Q: My target is peptide methionine sulfoxide reductase MsrB: MTSAPIAGGDRVERTPEEWKEKLSPTQFQVARQGGTEAAFTGAYWNHKEDGMYHCVCCDAPLFSSSTKFESGTGWPSFWNGVTEGAIRTHEDRSHGMVRTEILCARCDAHLGHVFNDGPAPTGQRYCTNSASLDFKKKAIT
My starting design is a 69-residue minibinder: QYLEGFSDEEKEIIRKYARILIPIVKKRIKELQAEHKKLSASDEKRRKYFNREIDMSWILNEFLHKLIQ
How does it sit on the target?

A: Every structure and binding verdict here is a prediction from a modelled interface, not a measurement. The binder's second helix makes most contacts. Its Asp55 and Glu62 form salt bridges with target Arg125 and Arg99, respectively, and its Trp58 lies against target Met97, Arg99 and Phe115. The first helix rests on target Gly96, Met97 and Asp117.

Q: Would the Glu62Met variant be a stronger or a weaker candidate for binding?

A: Far weaker, the prediction suggests. Binder Glu62 touches target His95 and pairs with Arg99, whereas the variant has no reliable bound position. Neutral methionine cannot form that salt bridge, which probably explains the loss.

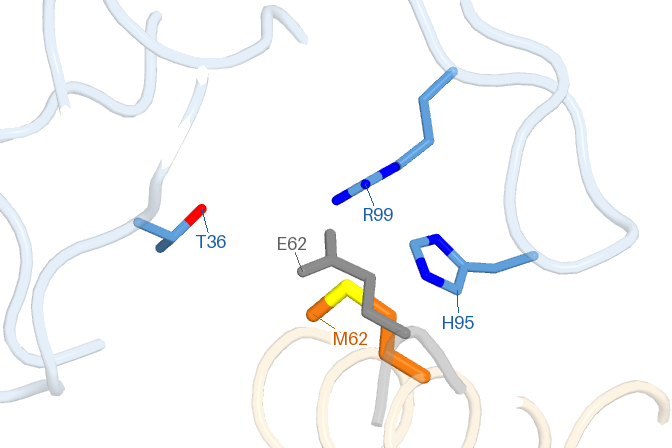
Glu62Met near target Thr36, His95 and Arg99, with the old side chain gray, the new one orange and target residues blue. Each close-up shows one of several predicted models, with close polar atoms joined by dashes; a bond that most other predictions lack is treated as absent in the text.

Q: Would ordering Asn51Ser + Trp58Gln + Ile59Val give me a better binder?

A: No, a far worse predicted binder. The original residues meet target Arg125, the Met97/Arg99/Phe115 patch and Thr36/Trp75, respectively. All three shrink, and no convincing complex emerges. Lost packing is plausible, but no single substitution can be blamed.

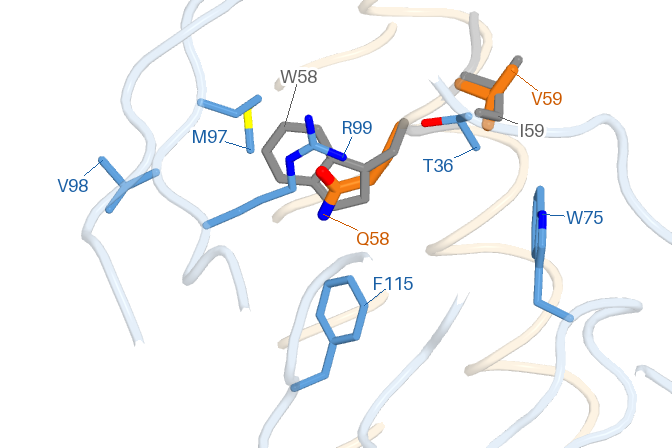
Trp58Gln and Ile59Val near target Thr36, Trp75, Met97 and Phe115.

Q: Does Lys26Gln strengthen or weaken the complex?

A: It strengthens the modelled complex and becomes the parent sequence, the base for subsequent variants. This first-helix position keeps target Met97 and trades contact with Gly96 for a hydrogen bond to the His95 backbone. Shedding lysine's length or positive charge may matter more than the bond itself.

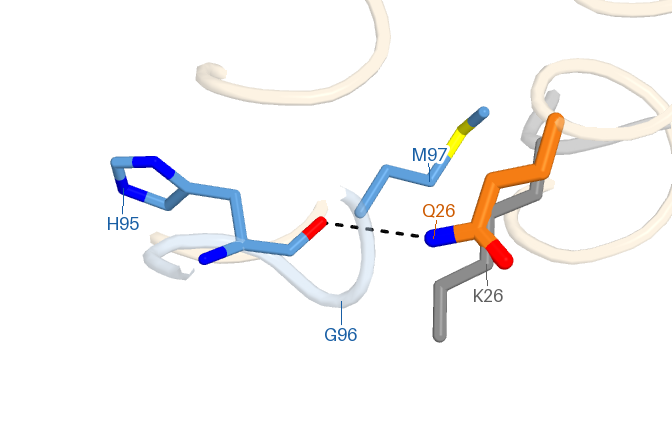
Lys26Gln beside target His95, Gly96 and Met97.

Q: Does Met56Phe loosen or tighten the binder's grip?

A: Neither; the predicted grip is essentially unchanged, so Met56 stays. This second-helix residue touches target Trp75, and phenylalanine also reaches Ala39, without evident benefit.

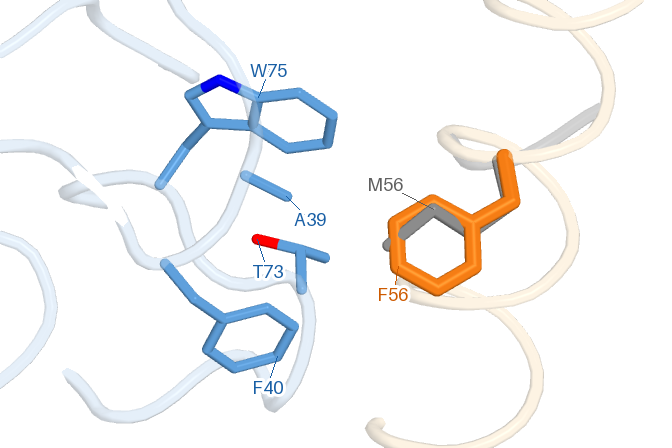
Met56Phe beside target Ala39, Phe40 and Trp75.

Q: I only have budget for variants that improve binding. Does Lys30Arg + Asn51Trp qualify?

A: It qualifies; predicted binding goes up, and both substitutions enter the parent sequence. Binder Trp51 keeps asparagine's contacts with target Ser71 and Arg125 and its hydrogen bonds to Asp117, while the broad ring adds Phe69, Gly118 and Pro119, which binder Arg47 stops packing against. Binder Arg30 only grazes target Met97, where lysine rests against it. Tryptophan looks the likelier contributor, but neither is tested alone.

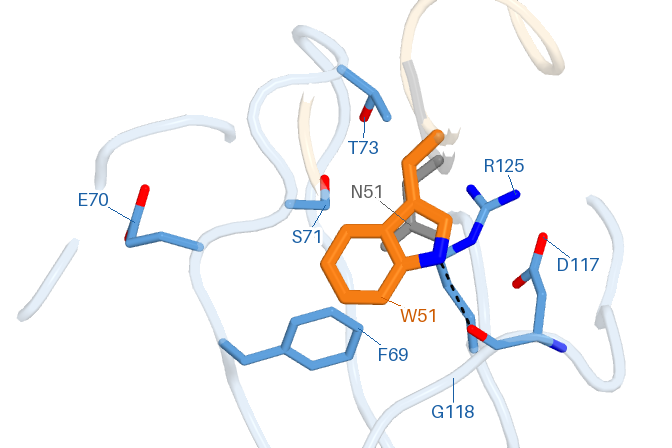
Asn51Trp among target Phe69, Ser71, Asp117 and Arg125.

Q: Any binding penalty from Arg30Asn + Lys48Leu + Glu62Asn?

A: Yes, a large predicted penalty. Binder position 30 still skims target Met97, and position 48 still meets target Glu70 and Ser71. Binder Asn62 touches target His95 but lacks the Arg99 salt bridge, the most suspicious loss.

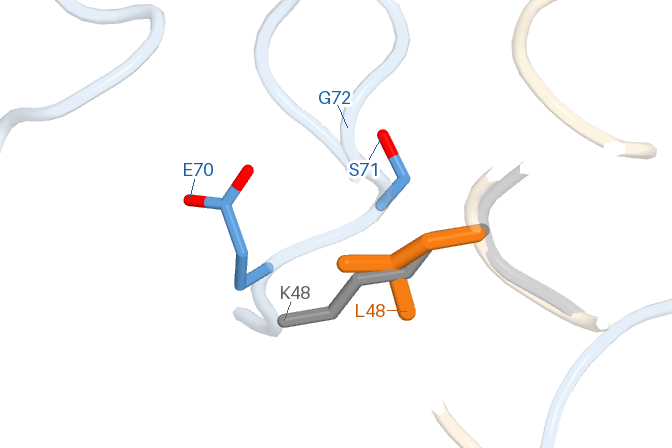
Lys48Leu beside target Glu70, Ser71 and Gly72.

Q: Would His36Lys + Trp58Gln be a stronger or a weaker candidate?

A: Weaker, it seems from the prediction. Binder Lys36 adds a hydrogen bond to the target Asp117 backbone, but Gln58 keeps only target Arg99, losing Met97 and Phe115. A smaller polar side chain probably covers this hydrophobic patch poorly.

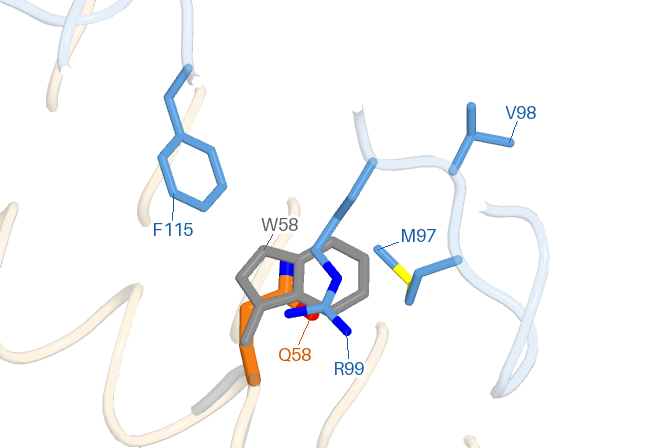
Trp58Gln near target Met97, Arg99 and Phe115.

Q: Would ordering Met56Phe on the current parent sequence give me a better binder?

A: No, an equivalent one is expected. Here both side chains touch target Ala39 and Trp75, so the ring seems to offer nothing extra. Methionine remains.

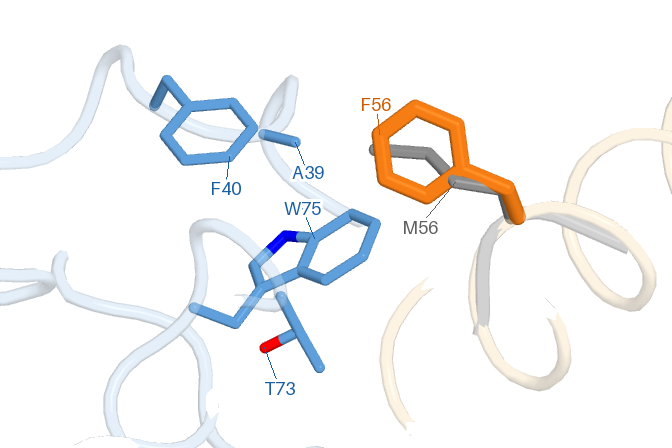
Met56Phe near target Ala39, Thr73 and Trp75.

Q: Does Arg47Tyr + Lys48Asn + Glu62Leu strengthen or weaken the complex?

A: It greatly weakens the modelled complex. Binder Tyr47 loses arginine's hydrogen bond to the target Gly118 backbone and finds no lasting partner. Binder Asn48 loses target Glu70, and Leu62 gives up the bridge to target Arg99. Several polar interactions vanish together, so the blame may be shared.

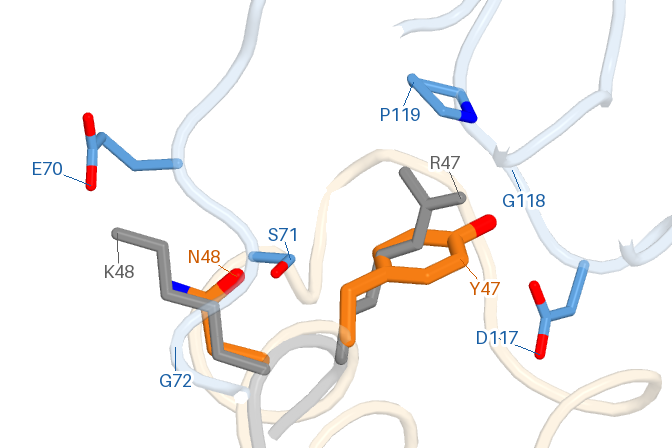
Lys48Asn and Arg47Tyr near target Glu70, Ser71 and Gly118.

Q: Does Asp55Ile + Trp58Phe + Asn61Tyr weaken or strengthen the grip?

A: It sharply weakens the predicted grip. The parent sequence uses these positions to pair with target Arg125, cover the Met97 patch and bond to the His95 backbone. The variant cannot be placed reliably, so its contacts are unknown, though isoleucine cannot replace aspartate's charge.

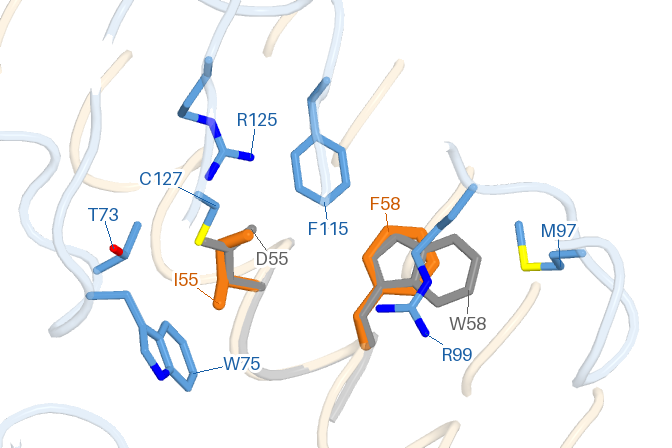
Trp58Phe and Asp55Ile, overlaid on the parent sequence's pose, near target Trp75, Met97 and Arg125.

Q: Does Lys48Gln qualify for my improvements-only budget?

A: It doesn't; computed binding is flat, and Lys48 stays. Lysine lies against target Glu70 and Ser71, while glutamine bonds to the Glu70 backbone and touches Ser71 and Gly72. This loop appears to accept either polar side chain.

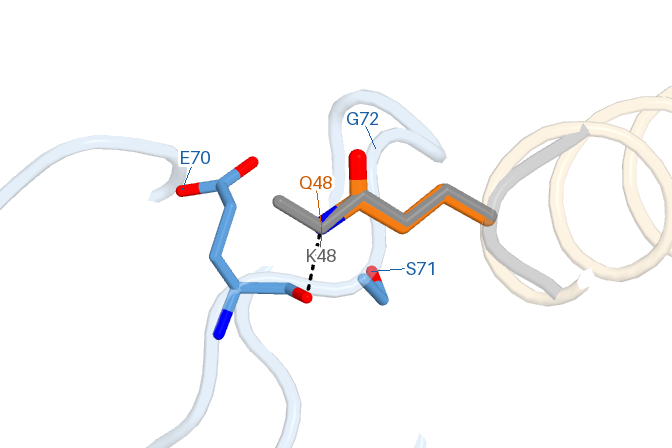
Lys48Gln beside target Glu70, Ser71 and Gly72.

Q: Any binding penalty from His36Asn + Arg47Asn + Trp51Tyr?

A: None is predicted, and no bonus either, so the parent sequence stands. Binder Asn47 loses the bond to target Gly118, and Tyr51 keeps target Phe69, Ser71, Asp117 and Arg125 but not Gly118 or Pro119. New hydrogen bonds may compensate: binder Asn36, Arg46 and Arg52 reach the backbones of target Asn116, Asp117 and Gly72, respectively.

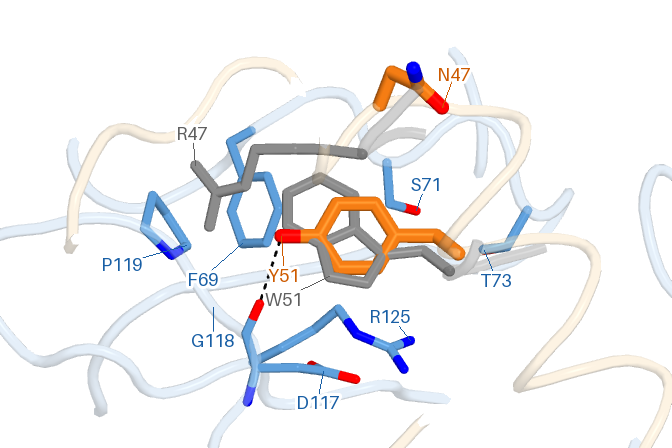
Trp51Tyr and Arg47Asn near target Phe69, Asp117 and Pro119.

Q: Would Gln26Glu be a stronger or a weaker candidate?

A: Neither; it seems equivalent in the prediction, and Gln26 stays. Glutamate keeps target Met97 but drops the hydrogen bond to the His95 backbone, suggesting that this bond is dispensable.

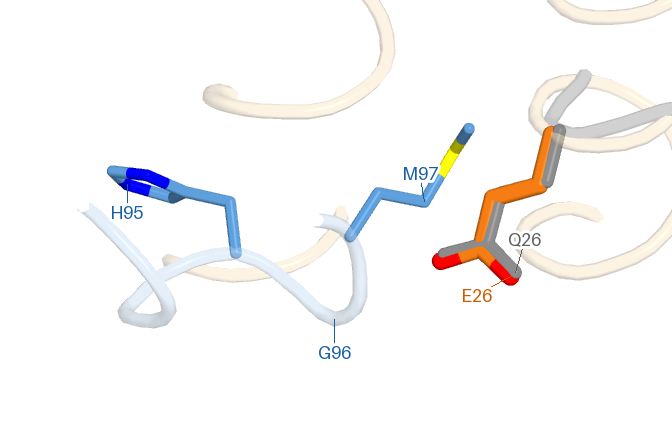
Gln26Glu beside target His95, Gly96 and Met97.

Q: Would ordering Ile59Gln give me a better binder?

A: No, an equivalent predicted binder, so Ile59 remains. Glutamine keeps target Trp75 and exchanges packing against Thr36 for a bond to the Glu37 backbone, while binder Glu62 gains a bond to target Thr36. The polar gains may offset the lost packing.

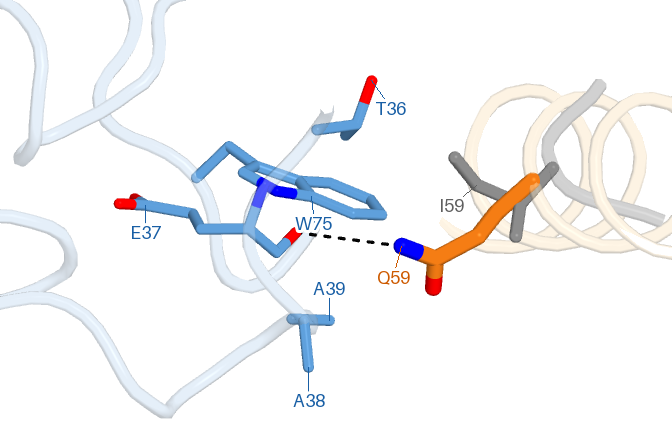
Ile59Gln near target Thr36, Glu37 and Trp75.

Q: Does Gln26Ile + Asp55Val strengthen or weaken the complex?

A: It is predicted to weaken it severely. No dependable binding arrangement emerges. These nonpolar side chains can reproduce neither the hydrogen bond to target His95 nor the salt bridge to Arg125. Since Gln26Glu loses the former harmlessly, the salt bridge is the stronger suspect.

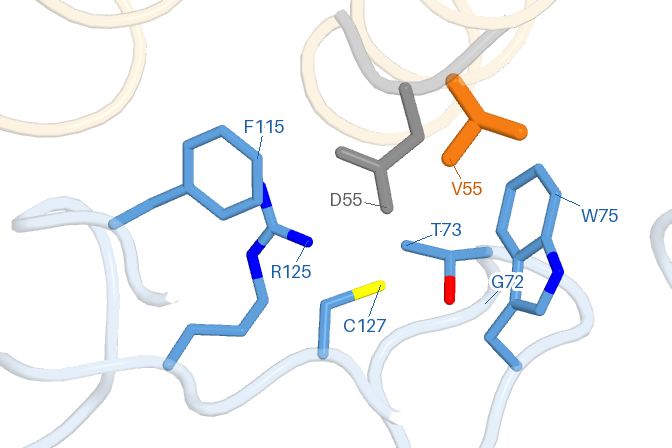
Asp55Val near target Thr73, Trp75 and Arg125.

Q: Does His36Leu + Asn61Leu + His65Phe loosen or tighten the grip?

A: It tightens the predicted grip, and all three join the parent sequence. Binder Leu36 still touches target Asp117. Near the end of the second helix, Leu61 and Phe65 give up hydrogen bonds to the target His95 backbone and simply lie against that residue, as binder Trp58 now does too. Nonpolar cover may suit this histidine better than bonds that compete with water, though the three contributions cannot be separated.

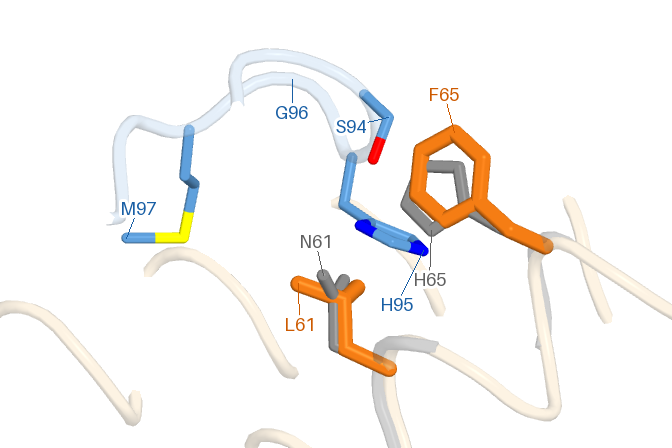
His65Phe and Asn61Leu near target Ser94, His95 and Met97.

Q: Does Glu62Leu + Phe65Ala qualify for my budget?

A: It doesn't; predicted binding goes down. Both positions still touch target His95, but the Arg99 salt bridge disappears, and binder Trp58 loses target His95 and Phe115. Lost charge and thinner packing could both contribute.

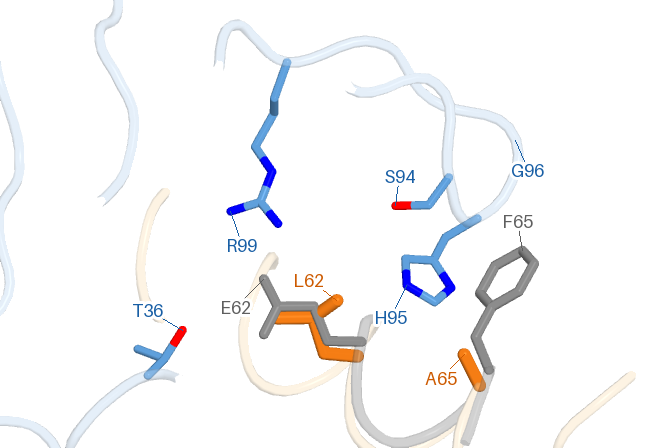
Glu62Leu and Phe65Ala near target His95 and Arg99.

Q: Any binding penalty from Ile29Tyr + Asp55Glu?

A: Yes, a penalty is predicted. Binder Tyr29 keeps target Met97, and Glu55 keeps the bridge to target Arg125. The longer acid also reaches target Phe115, which binder Trp58 loses, and binder Arg52 and Ile59 lose target Thr73 and Thr36, respectively. Either larger side chain might be disturbing the fit.

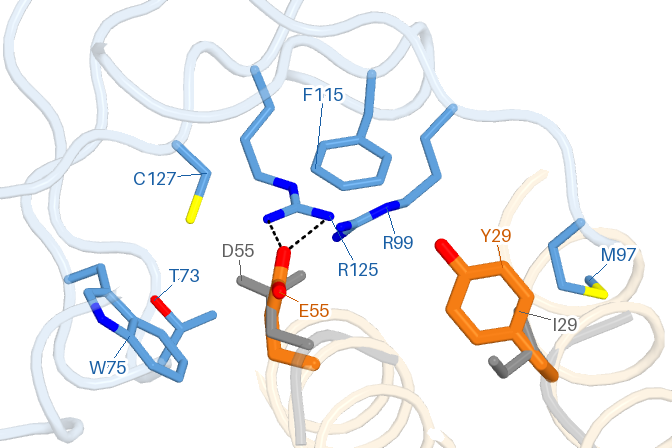
Asp55Glu and Ile29Tyr near target Met97, Phe115 and Arg125.

Q: Would Asp55Val + Trp58Glu be a stronger or a weaker candidate?

A: Far weaker, by the prediction. Binder Val55 retains target Thr73 and Trp75 without the Arg125 bridge, and Glu58 retains target Met97 and Phe115 but loses His95 and Arg99. Binder Gln26 and Ile29 also slip off target Met97. Removing a paired charge while placing another on a hydrophobic patch is probably costly.

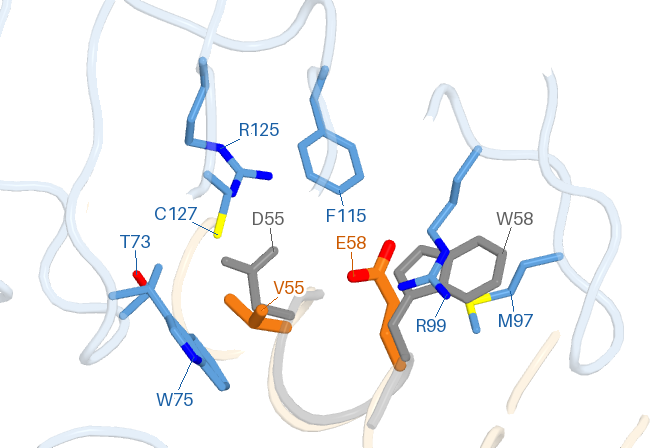
Trp58Glu and Asp55Val near target Met97, Phe115 and Arg125.

Q: Which design comes out best overall?

A: The one carrying Lys26Gln + Lys30Arg + His36Leu + Asn51Trp + Asn61Leu + His65Phe. It is predicted to bind far better than the start, with a confidently modelled interface. Its sequence is: QYLEGFSDEEKEIIRKYARILIPIVQKRIRELQAELKKLSASDEKRRKYFWREIDMSWILLEFLFKLIQ

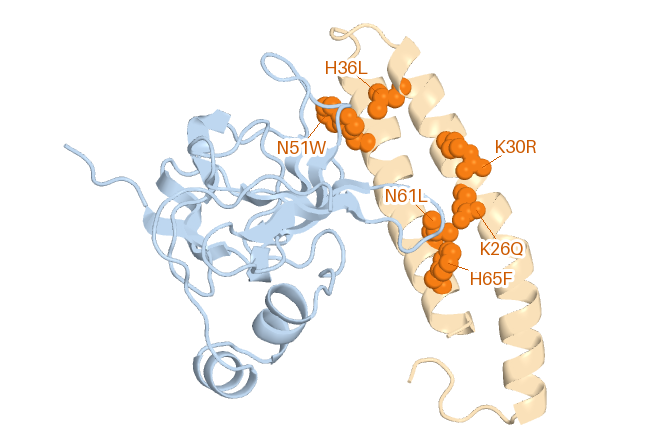
The final complex, with the target pale blue, the binder pale orange and side chains that differ from the start as orange spheres.

Q: What does this target want from a binder?

A: The predictions favor a helix presenting two acids around a large aromatic residue: Asp55 for target Arg125, Glu62 for target Arg99, and Trp58 over target Met97 and Phe115. Of these, only Glu62 is tested alone.

Around that core, they favor an aromatic ring at binder position 51, between the target's Phe69 and Asp117 loops, and nonpolar Leu61 and Phe65 against target His95, accompanied by binder Leu36. Glutamine or glutamate is preferred to lysine at binder position 26, while positions 48, 56 and 59 tolerate some change without gain.

Avoid neutralizing either acid or shrinking Trp58, since every variant that does so has weaker predicted binding, and do not assume that glutamate can stand in for Asp55.